Target, an antirestriction protein from bacteria: MNNAIITRQPIAEDHRINHTADIFGVYFPMRVEPLVYAHAGNMAPEYDGGYWEFYALSNGGFYMAPAMDKQFQVCCENGFEGLLSADALGIAVCLYAYSNLSFSGINGFTETCAQQYHWLREFMLGHPEARCVLGAID

Starting binder, a 78-residue minibinder: NREEVERKIEEMLEDAFEEFMEFAKSLGIEVDEEKVREKVFWFKAVLLREFPDSISKEELKEIRKDVIKSFILYLKFQ

Folding the sequences together gives this model.
């Protein structure tokens, strides 16, 4: 397991299709993206759409988050309630999506989602809001 | 061949798009057509990467279901 600092880089809009297809194939627009949005809408009543930033992580991870300077009240099925920035919300909903999809049973894709979960979780543990994100995903 | 696969994918996506737009209209739901067409472009791009030489009828049928589900979710939470 790598303990180095994990950095984040925004993915330029004209690279988004190829970057996400390299990771998830056809399943990014068909499974990952819709599920991420569904989790955001279910967990954050204030979420009503908007533009999302896509990020590549230096360990190989990927996540996306609403591109806004806002805190969201989050209410999770596990009973967690709290405030997350748009960035932390993105991390949390991607972790939920990757966890769900790691049990999809689709060969290759299941393993990809499990790997992406671990890489994003590794990044999340260094995030300023890690405690709240851990509460949300527990 | 690639040209044949591209035509099959385009035909499937246009059919799915029309079905979705008719469904939304029947429910009185206002749809930003340009945003849905951006999703169609994204679907076409990834499908041509995955199916460069051939695609089966069974594969097209399953993909079409996922495309329509994705349109519904995208519109709801965009």
């Amino acid at each position: 397991m790598n303990n180095a600092i994990i950095t984040r880089q925004p993915i330029a809009e004209d690279h988004r299709i190829n970057h996400t297809a390299d990771i998830f194939g056809v399943y990014f627009p068909m499974r990952v993206e819709p599920l991420v949005y569904a989790h955001a809408g279910n967990m954050a009543p204030e979420y009503d759409g908007g533009y999302w930033e896509f990020y590549a992580l230096s360990n190989g991870g990927f996540y996306m988050a609403p591109a806004m300077d806002k805190q969201f009240q989050v209410c999770c099925e596990n009973g967690f309630e709290g405030l997350l920035s748009a960035d932390a919300l993105g991390i949390a909903v991607c972790l939920y999506a990757y966890s769900n999809l790691s049990f999809s049973g689709i060969n290759g894709f299941t393993e990809t989602c499990a790997q992406q979960y671990h890489w994003l979780r590794e990044f999340m543990l260094g995030h300023p809001e890690a405690r709240c994100v851990l509460g949300a995903i527990d | 061949n690639r040209e044949e696969v591209e035509r099959k994918i385009e035909e499937m996506l246009e059919d799915a798009f029309e079905e979705f737009m008719e469904f939304a209209k029947s429910l009185g739901i206002e749809v930003d057509e340009e945003k849905v067409r951006e999703k169609v472009f994204w679907f076409k791009a990834v499908l041509l990467r995955e199916f460069p030489d051939s695609i089966s009828k069974e594969e097209l049928k399953e993909i079409r279901k996922d495309v329509i589900k994705s349109f519904i979710l995208y519109l709801k939470f965009q």

The site is a mostly helical surface of the target. The binder's second helix lies against target I17, A21, V26, P29 and M30, with binder W42 also reaching R16, F28 and F54. The third helix runs from target M30 past P34 to Y37, A38 and G41. Salt bridges join binder K39, R49 and D66 to target E33, D22 and R31, respectively.

All structures and outcomes here are computed predictions, and real binding may differ. Each variant is made from, and compared with, the current lead, which at first is the starting binder.

What does F77Y do in the binder's third helix?

Result: Predicted binding is about the same. Tyrosine keeps the phenylalanine's contacts with target Y37, A38 and G41, and its hydroxyl allows a hydrogen bond to N42. The added bond brings no clear gain here, and the mutation is not kept.

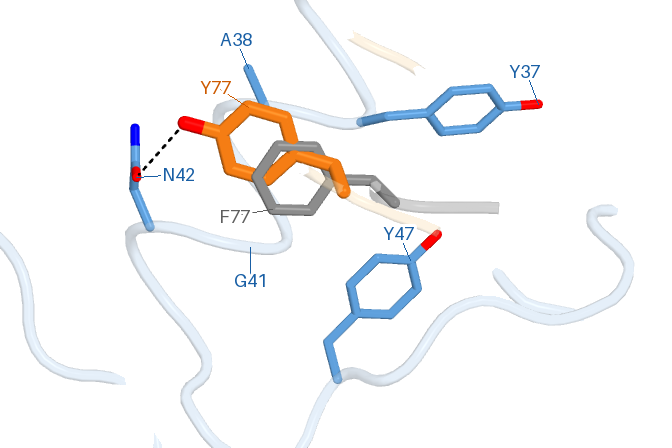
F77Y beside target Y37, A38, G41, N42 and Y47, with the old side chain gray, the new one orange and target residues blue. Only one of the repeated predictions is pictured each time, with dashes for its possible hydrogen bonds; the description keeps to bonds found in a majority of the models.

What about F77Y+Q78N, which also shortens the binder's last residue?

Result: The pair is expected to make little difference. Y77 rests against target Y37, A38 and N42, again hydrogen bonding to N42. Binder Q78 only grazes target Y47, D48 and G49, and N78 only grazes Y37, so one faint contact replaces another. The current lead stays.

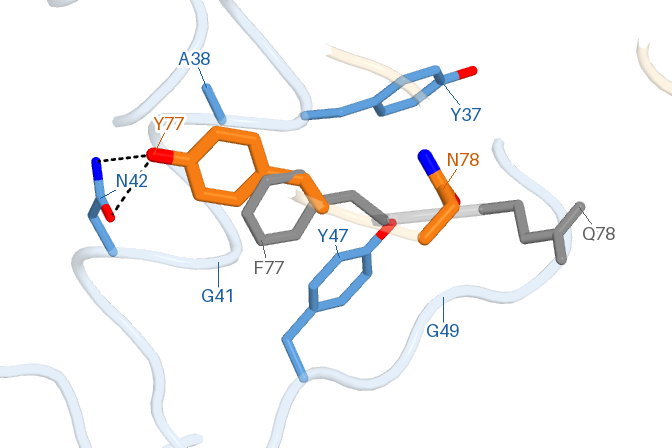
F77Y+Q78N with target Y37, A38, G41, N42, Y47 and G49.

How does E50F+D66Q, one mutation in each contacting helix, fare?

Result: Predicted binding is much weaker. F50 extends the glutamate's contact with target V26 to A21 and G25, while binder V46 loses touch with target P29. Neutral Q66 still meets target M30 but gives up the salt bridge to R31. Either the lost charge pair or the bulky ring could be responsible, and both mutations are dropped.

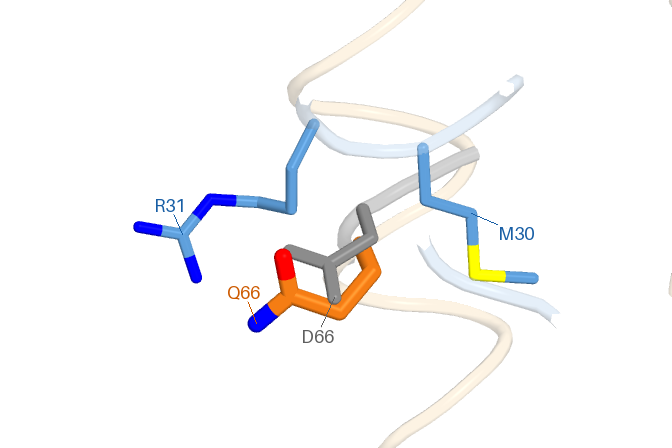
D66Q with target M30 and R31.

What happens with Y74V+Q78N, near the end of the third helix?

Result: There is no clear change in predicted binding. Neither tyrosine nor valine at binder position 74 touches the target steadily. N78 settles against target Y37 and hydrogen bonds to the backbone of G50, but binder V46 loses its contact with target P29. These shifts may offset each other, and neither mutation is kept.

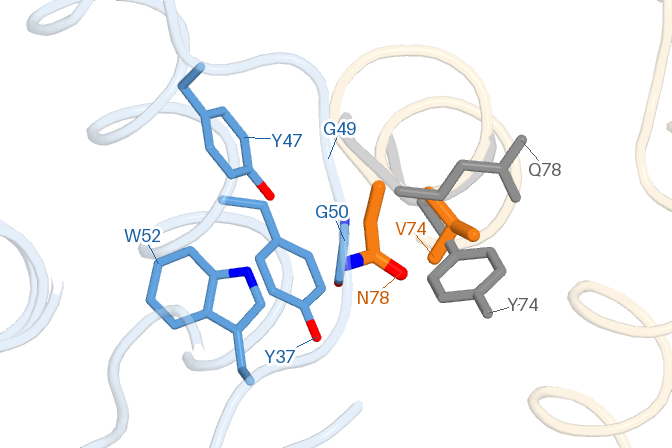
Y74V+Q78N with target Y37, Y47, G49, G50 and W52.

What comes of L47K+Q78E, which adds charges to the second helix and the tail?

Result: This is expected to hurt badly. The variant cannot be placed reliably on the target, so its contacts are unknown. Binder L47 normally lies against target M30, and a charged lysine probably suits that greasy neighbor poorly, though a role for E78 cannot be excluded. The variant is set aside.

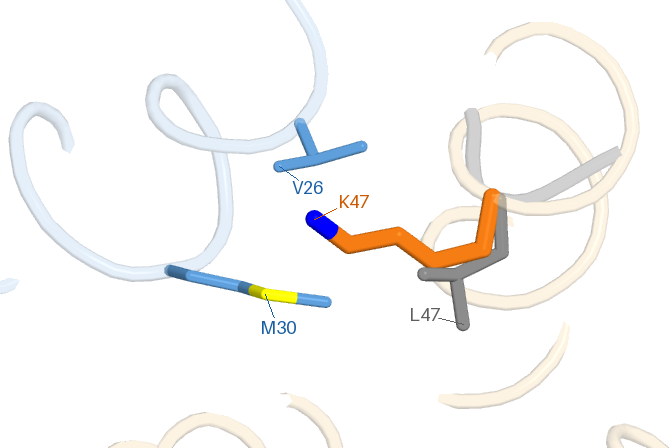
L47K with target V26 and M30, the variant laid onto the earlier design's pose.

What does Q78N do alone?

Result: Predicted binding is essentially unchanged. The glutamine's light touch on the target loop from Y47 to G49 gives way to no lasting contact at all. The tail seems to contribute little in this setting, and the current lead stands.

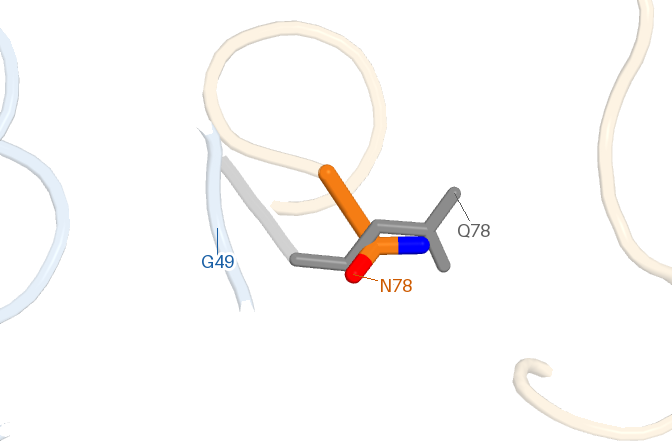
Q78N near target G49.

How does the charge reversal E50K in the second helix turn out?

Result: It is expected neither to help nor to hurt. Lysine leans on target V26 just as glutamate does. That contact probably uses the hydrocarbon stem both side chains share, leaving the charge unimportant. E50 is retained.

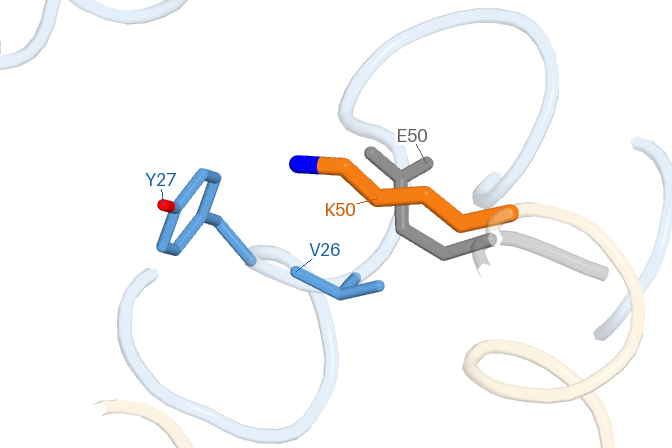
E50K with target V26 and Y27.

What about V46W+R49W, two tryptophans in the second helix?

Result: Predicted binding is far weaker, and no dependable arrangement of the complex emerges. In the current lead, the compact V46 fits against target V26 and P29. Binder R49 hydrogen bonds to target N18, lies along A21 and pairs with D22. Large rings may crowd this surface, and tryptophan cannot form the salt bridge, but the two effects are not separated. Both mutations are discarded.

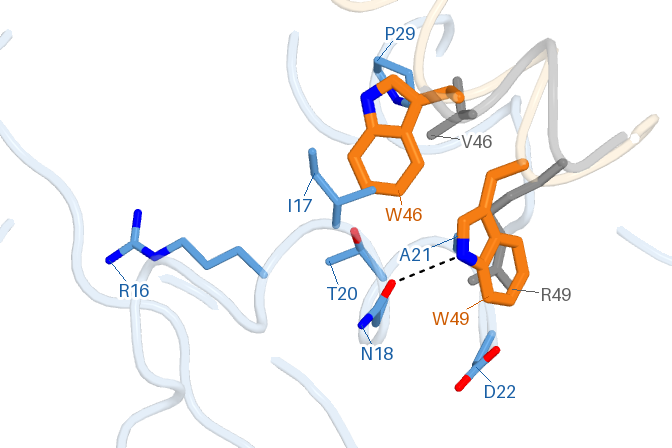
V46W+R49W with target R16, I17, N18, T20, A21, D22 and P29.

How does V46T+L73Y, which adds a hydroxyl to each contacting helix, compare?

Result: The combination is expected to hurt. T46 keeps the valine's contacts with target V26 and P29, and Y73 keeps the leucine's contact with P34 while also reaching A38. The contacts alone do not explain the decline. Placing a polar group against nonpolar residues may carry a cost at either position, and the variant is not kept.

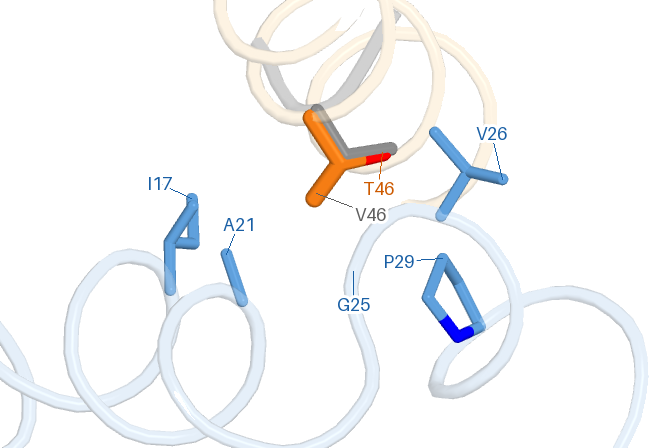
V46T with target I17, A21, G25, V26 and P29.

What happens when a third-helix mutation joins the shorter tail in S70A+Q78N?

Result: Predicted binding is much stronger, and this variant becomes the current lead. Binder S70 only brushes target P29 and P34, whereas A70 sits against M30. N78 now rests on target Y37 and hydrogen bonds to Y47 and the backbone of G50. The unchanged binder Y74 also engages, hydrogen bonding to target E33 and the backbone of P29.

Since Q78N alone is neutral, S70A appears to be the key, by itself or together with N78. Removing a hydroxyl from a nonpolar patch, with a residue that also favors helices, may let the third helix seat better.

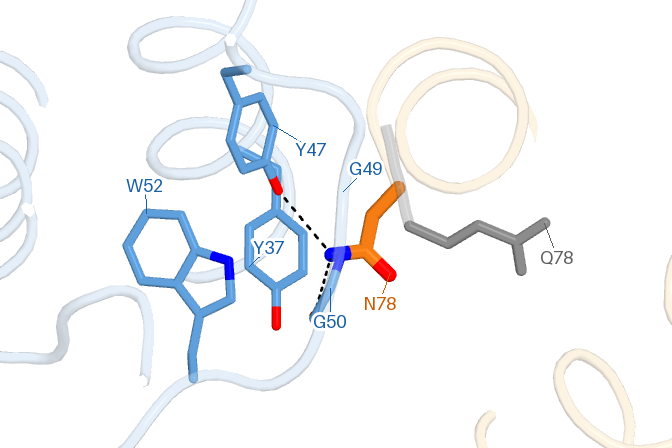
Q78N with target Y37, Y47, G49, G50 and W52.

What does Y74V do in this new background?

Result: Predicted binding stays about level. Valine loses the tyrosine's hydrogen bonds to target P29 and E33 and its side-on contact with E33, but still touches P34 and Y37. Those bonds therefore seem dispensable, perhaps because water can satisfy the same groups. The current lead keeps Y74.

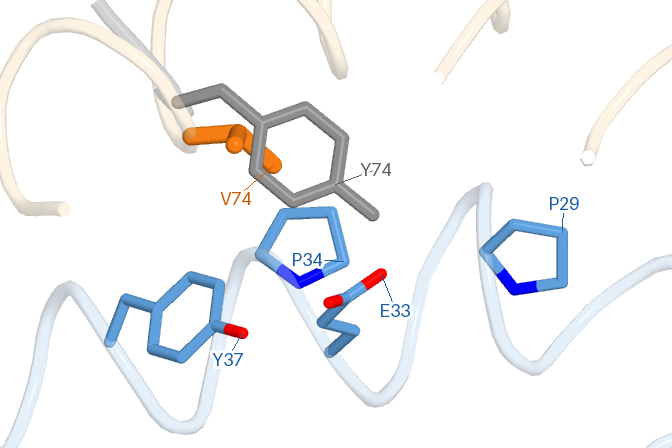
Y74V with target P29, E33, P34 and Y37.

What is the effect of R49I in the second helix?

Result: Predicted binding is weaker. The arginine's salt bridge to target D22 and hydrogen bond to N18 both disappear, and isoleucine only skims I17, N18 and A21. This single mutation suggests that the position needs reach and a positively charged tip. R49 stays.

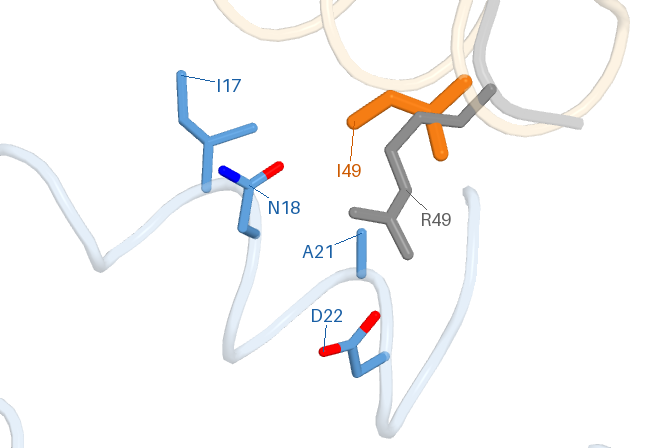
R49I with target I17, N18, A21 and D22.

And R49S+Y74L?

Result: A large loss of binding is predicted, with the binder's placement left uncertain. Serine is uncharged and probably too short to replace the arginine's links to target N18 and D22, while leucine cannot make the hydrogen bonds of binder Y74. The preceding single mutations make position 49 the likelier cause, although these exact substitutions are tested only together. Neither is carried forward.

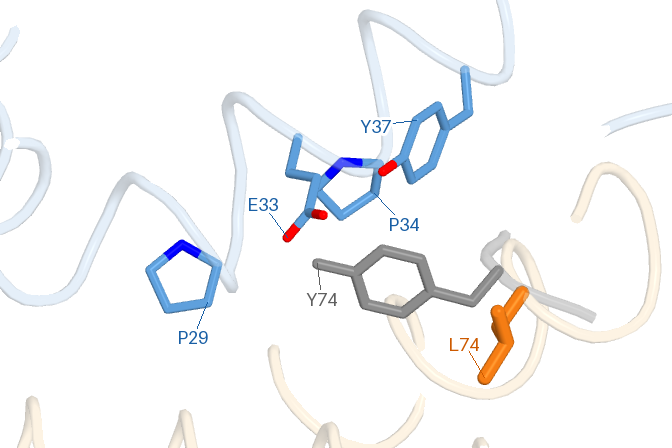
Y74L with target P29, E33, P34 and Y37.

How does F41Y+L47Q, both in the second helix, fare?

Result: These mutations are expected to hurt a great deal, and both are dropped. Y41 touches target I17 as phenylalanine does, and Q47 keeps the leucine's contact with M30 and adds V26. No contact is lost, so the explanation may lie in setting polar groups against hydrophobic ones. That would fit the L47K variant too, but neither isolates position 47.

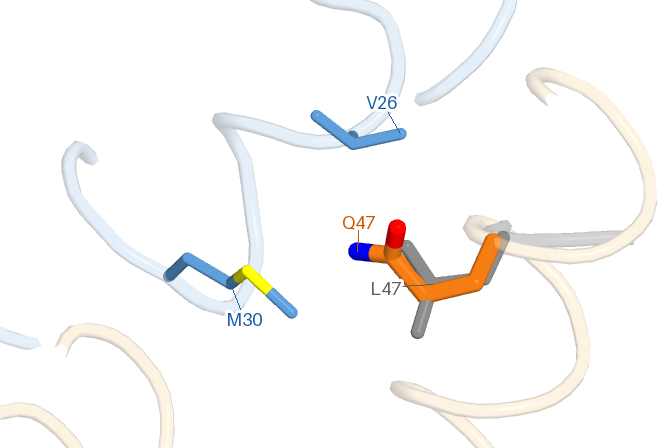
L47Q with target V26 and M30.

What does I63K do in the third helix?

Result: Little changes in predicted binding. Lysine trades the isoleucine's contact with target M30 for a hydrogen bond to Y27. Binder V67 moves into contact with M30, while binder K69 comes close to the similarly charged target R31. Gains and losses may cancel, and I63 is retained.

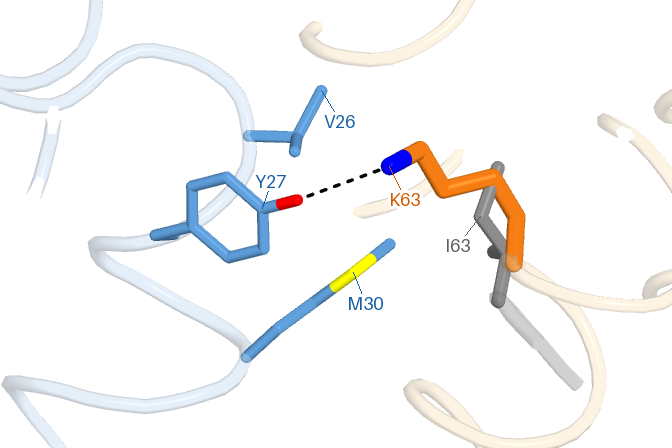
I63K with target V26, Y27 and M30.

What comes of K39I+A70G, in the second and third helices?

Result: Predicted binding falls steeply, and the modelled complex is too uncertain to show contacts. Isoleucine cannot replace the salt bridge from binder K39 to target E33. Glycine removes the methyl group that meets target M30 and tends to loosen helices. Either could account for the loss, and the current lead is unchanged.

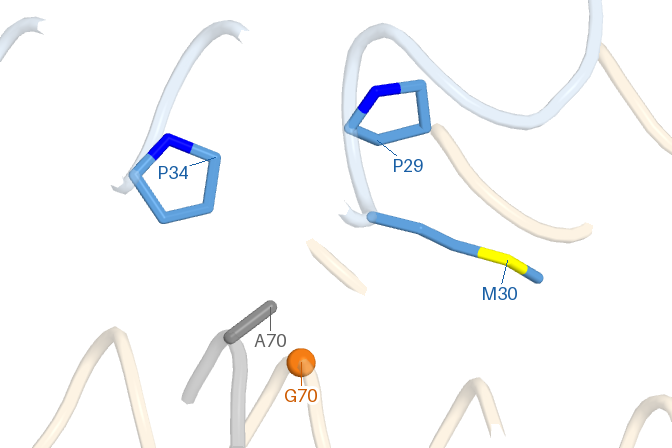
A70G with target P29, M30 and P34.

What does F77Y do alongside A70 and N78?

Result: Predicted binding is stronger, and the variant becomes the current lead. Both rings contact target Y37, A38, G41 and N42, and in both cases the binder backbone hydrogen bonds to target Y47. Tyrosine adds a hydrogen bond to N42. The same bond brings no gain in the starting binder, so it may pay off only once this end of the helix is better seated.

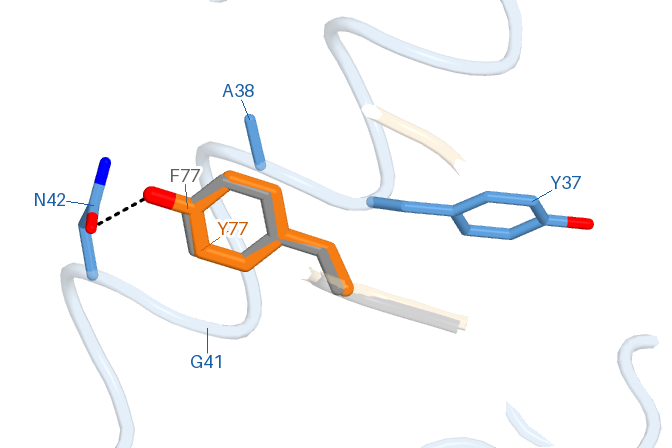
F77Y with target Y37, A38, G41 and N42.

The best design overall carries S70A+F77Y+Q78N. Its modelled interface is confident, and its predicted binding is much stronger than the starting binder's.

Final sequence: NREEVERKIEEMLEDAFEEFMEFAKSLGIEVDEEKVREKVFWFKAVLLREFPDSISKEELKEIRKDVIKAFILYLKYN

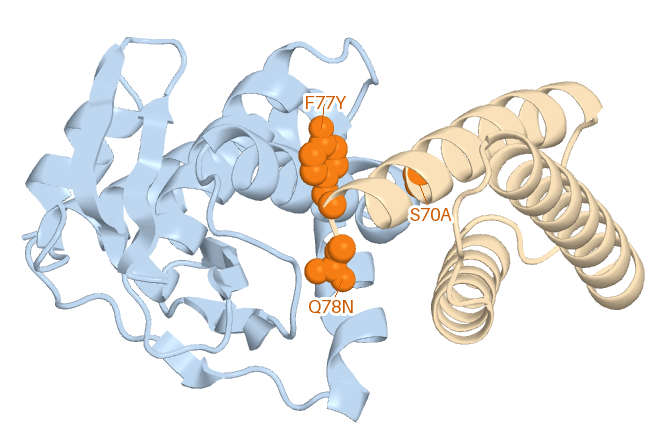
The whole final complex, with the target pale blue, the binder pale orange and side chains that differ from the start as orange spheres.

What, then, does this target want from a binder?

The predictions favor a nonpolar center over target I17, V26, P29 and M30, supplied by binder F41, W42, F43, A45, V46 and L47. Binder W42, F43 and A45 are never varied, so their importance is inferred from contacts alone. At binder position 70, the small, nonpolar alanine is favored against target M30.

Around that center, the clearest preference is for a long, positive side chain at binder position 49, where arginine reaches target N18 and D22. The salt bridges of binder K39 and D66 also look worth keeping, though each is removed only alongside another mutation. With A70 and N78 present, tyrosine is favored at binder position 77, covering target Y37 and A38 and bonding to N42. Binder positions 50, 63 and 74 each tolerate a quite different residue.

On evidence from paired mutations, the predictions discourage polar or charged groups at binder positions 46 and 47, tryptophans at 46 and 49, and glycine at 70. Extra contacts alone do not guarantee stronger predicted binding, and a mutation that is neutral in one background can be worth trying again in another.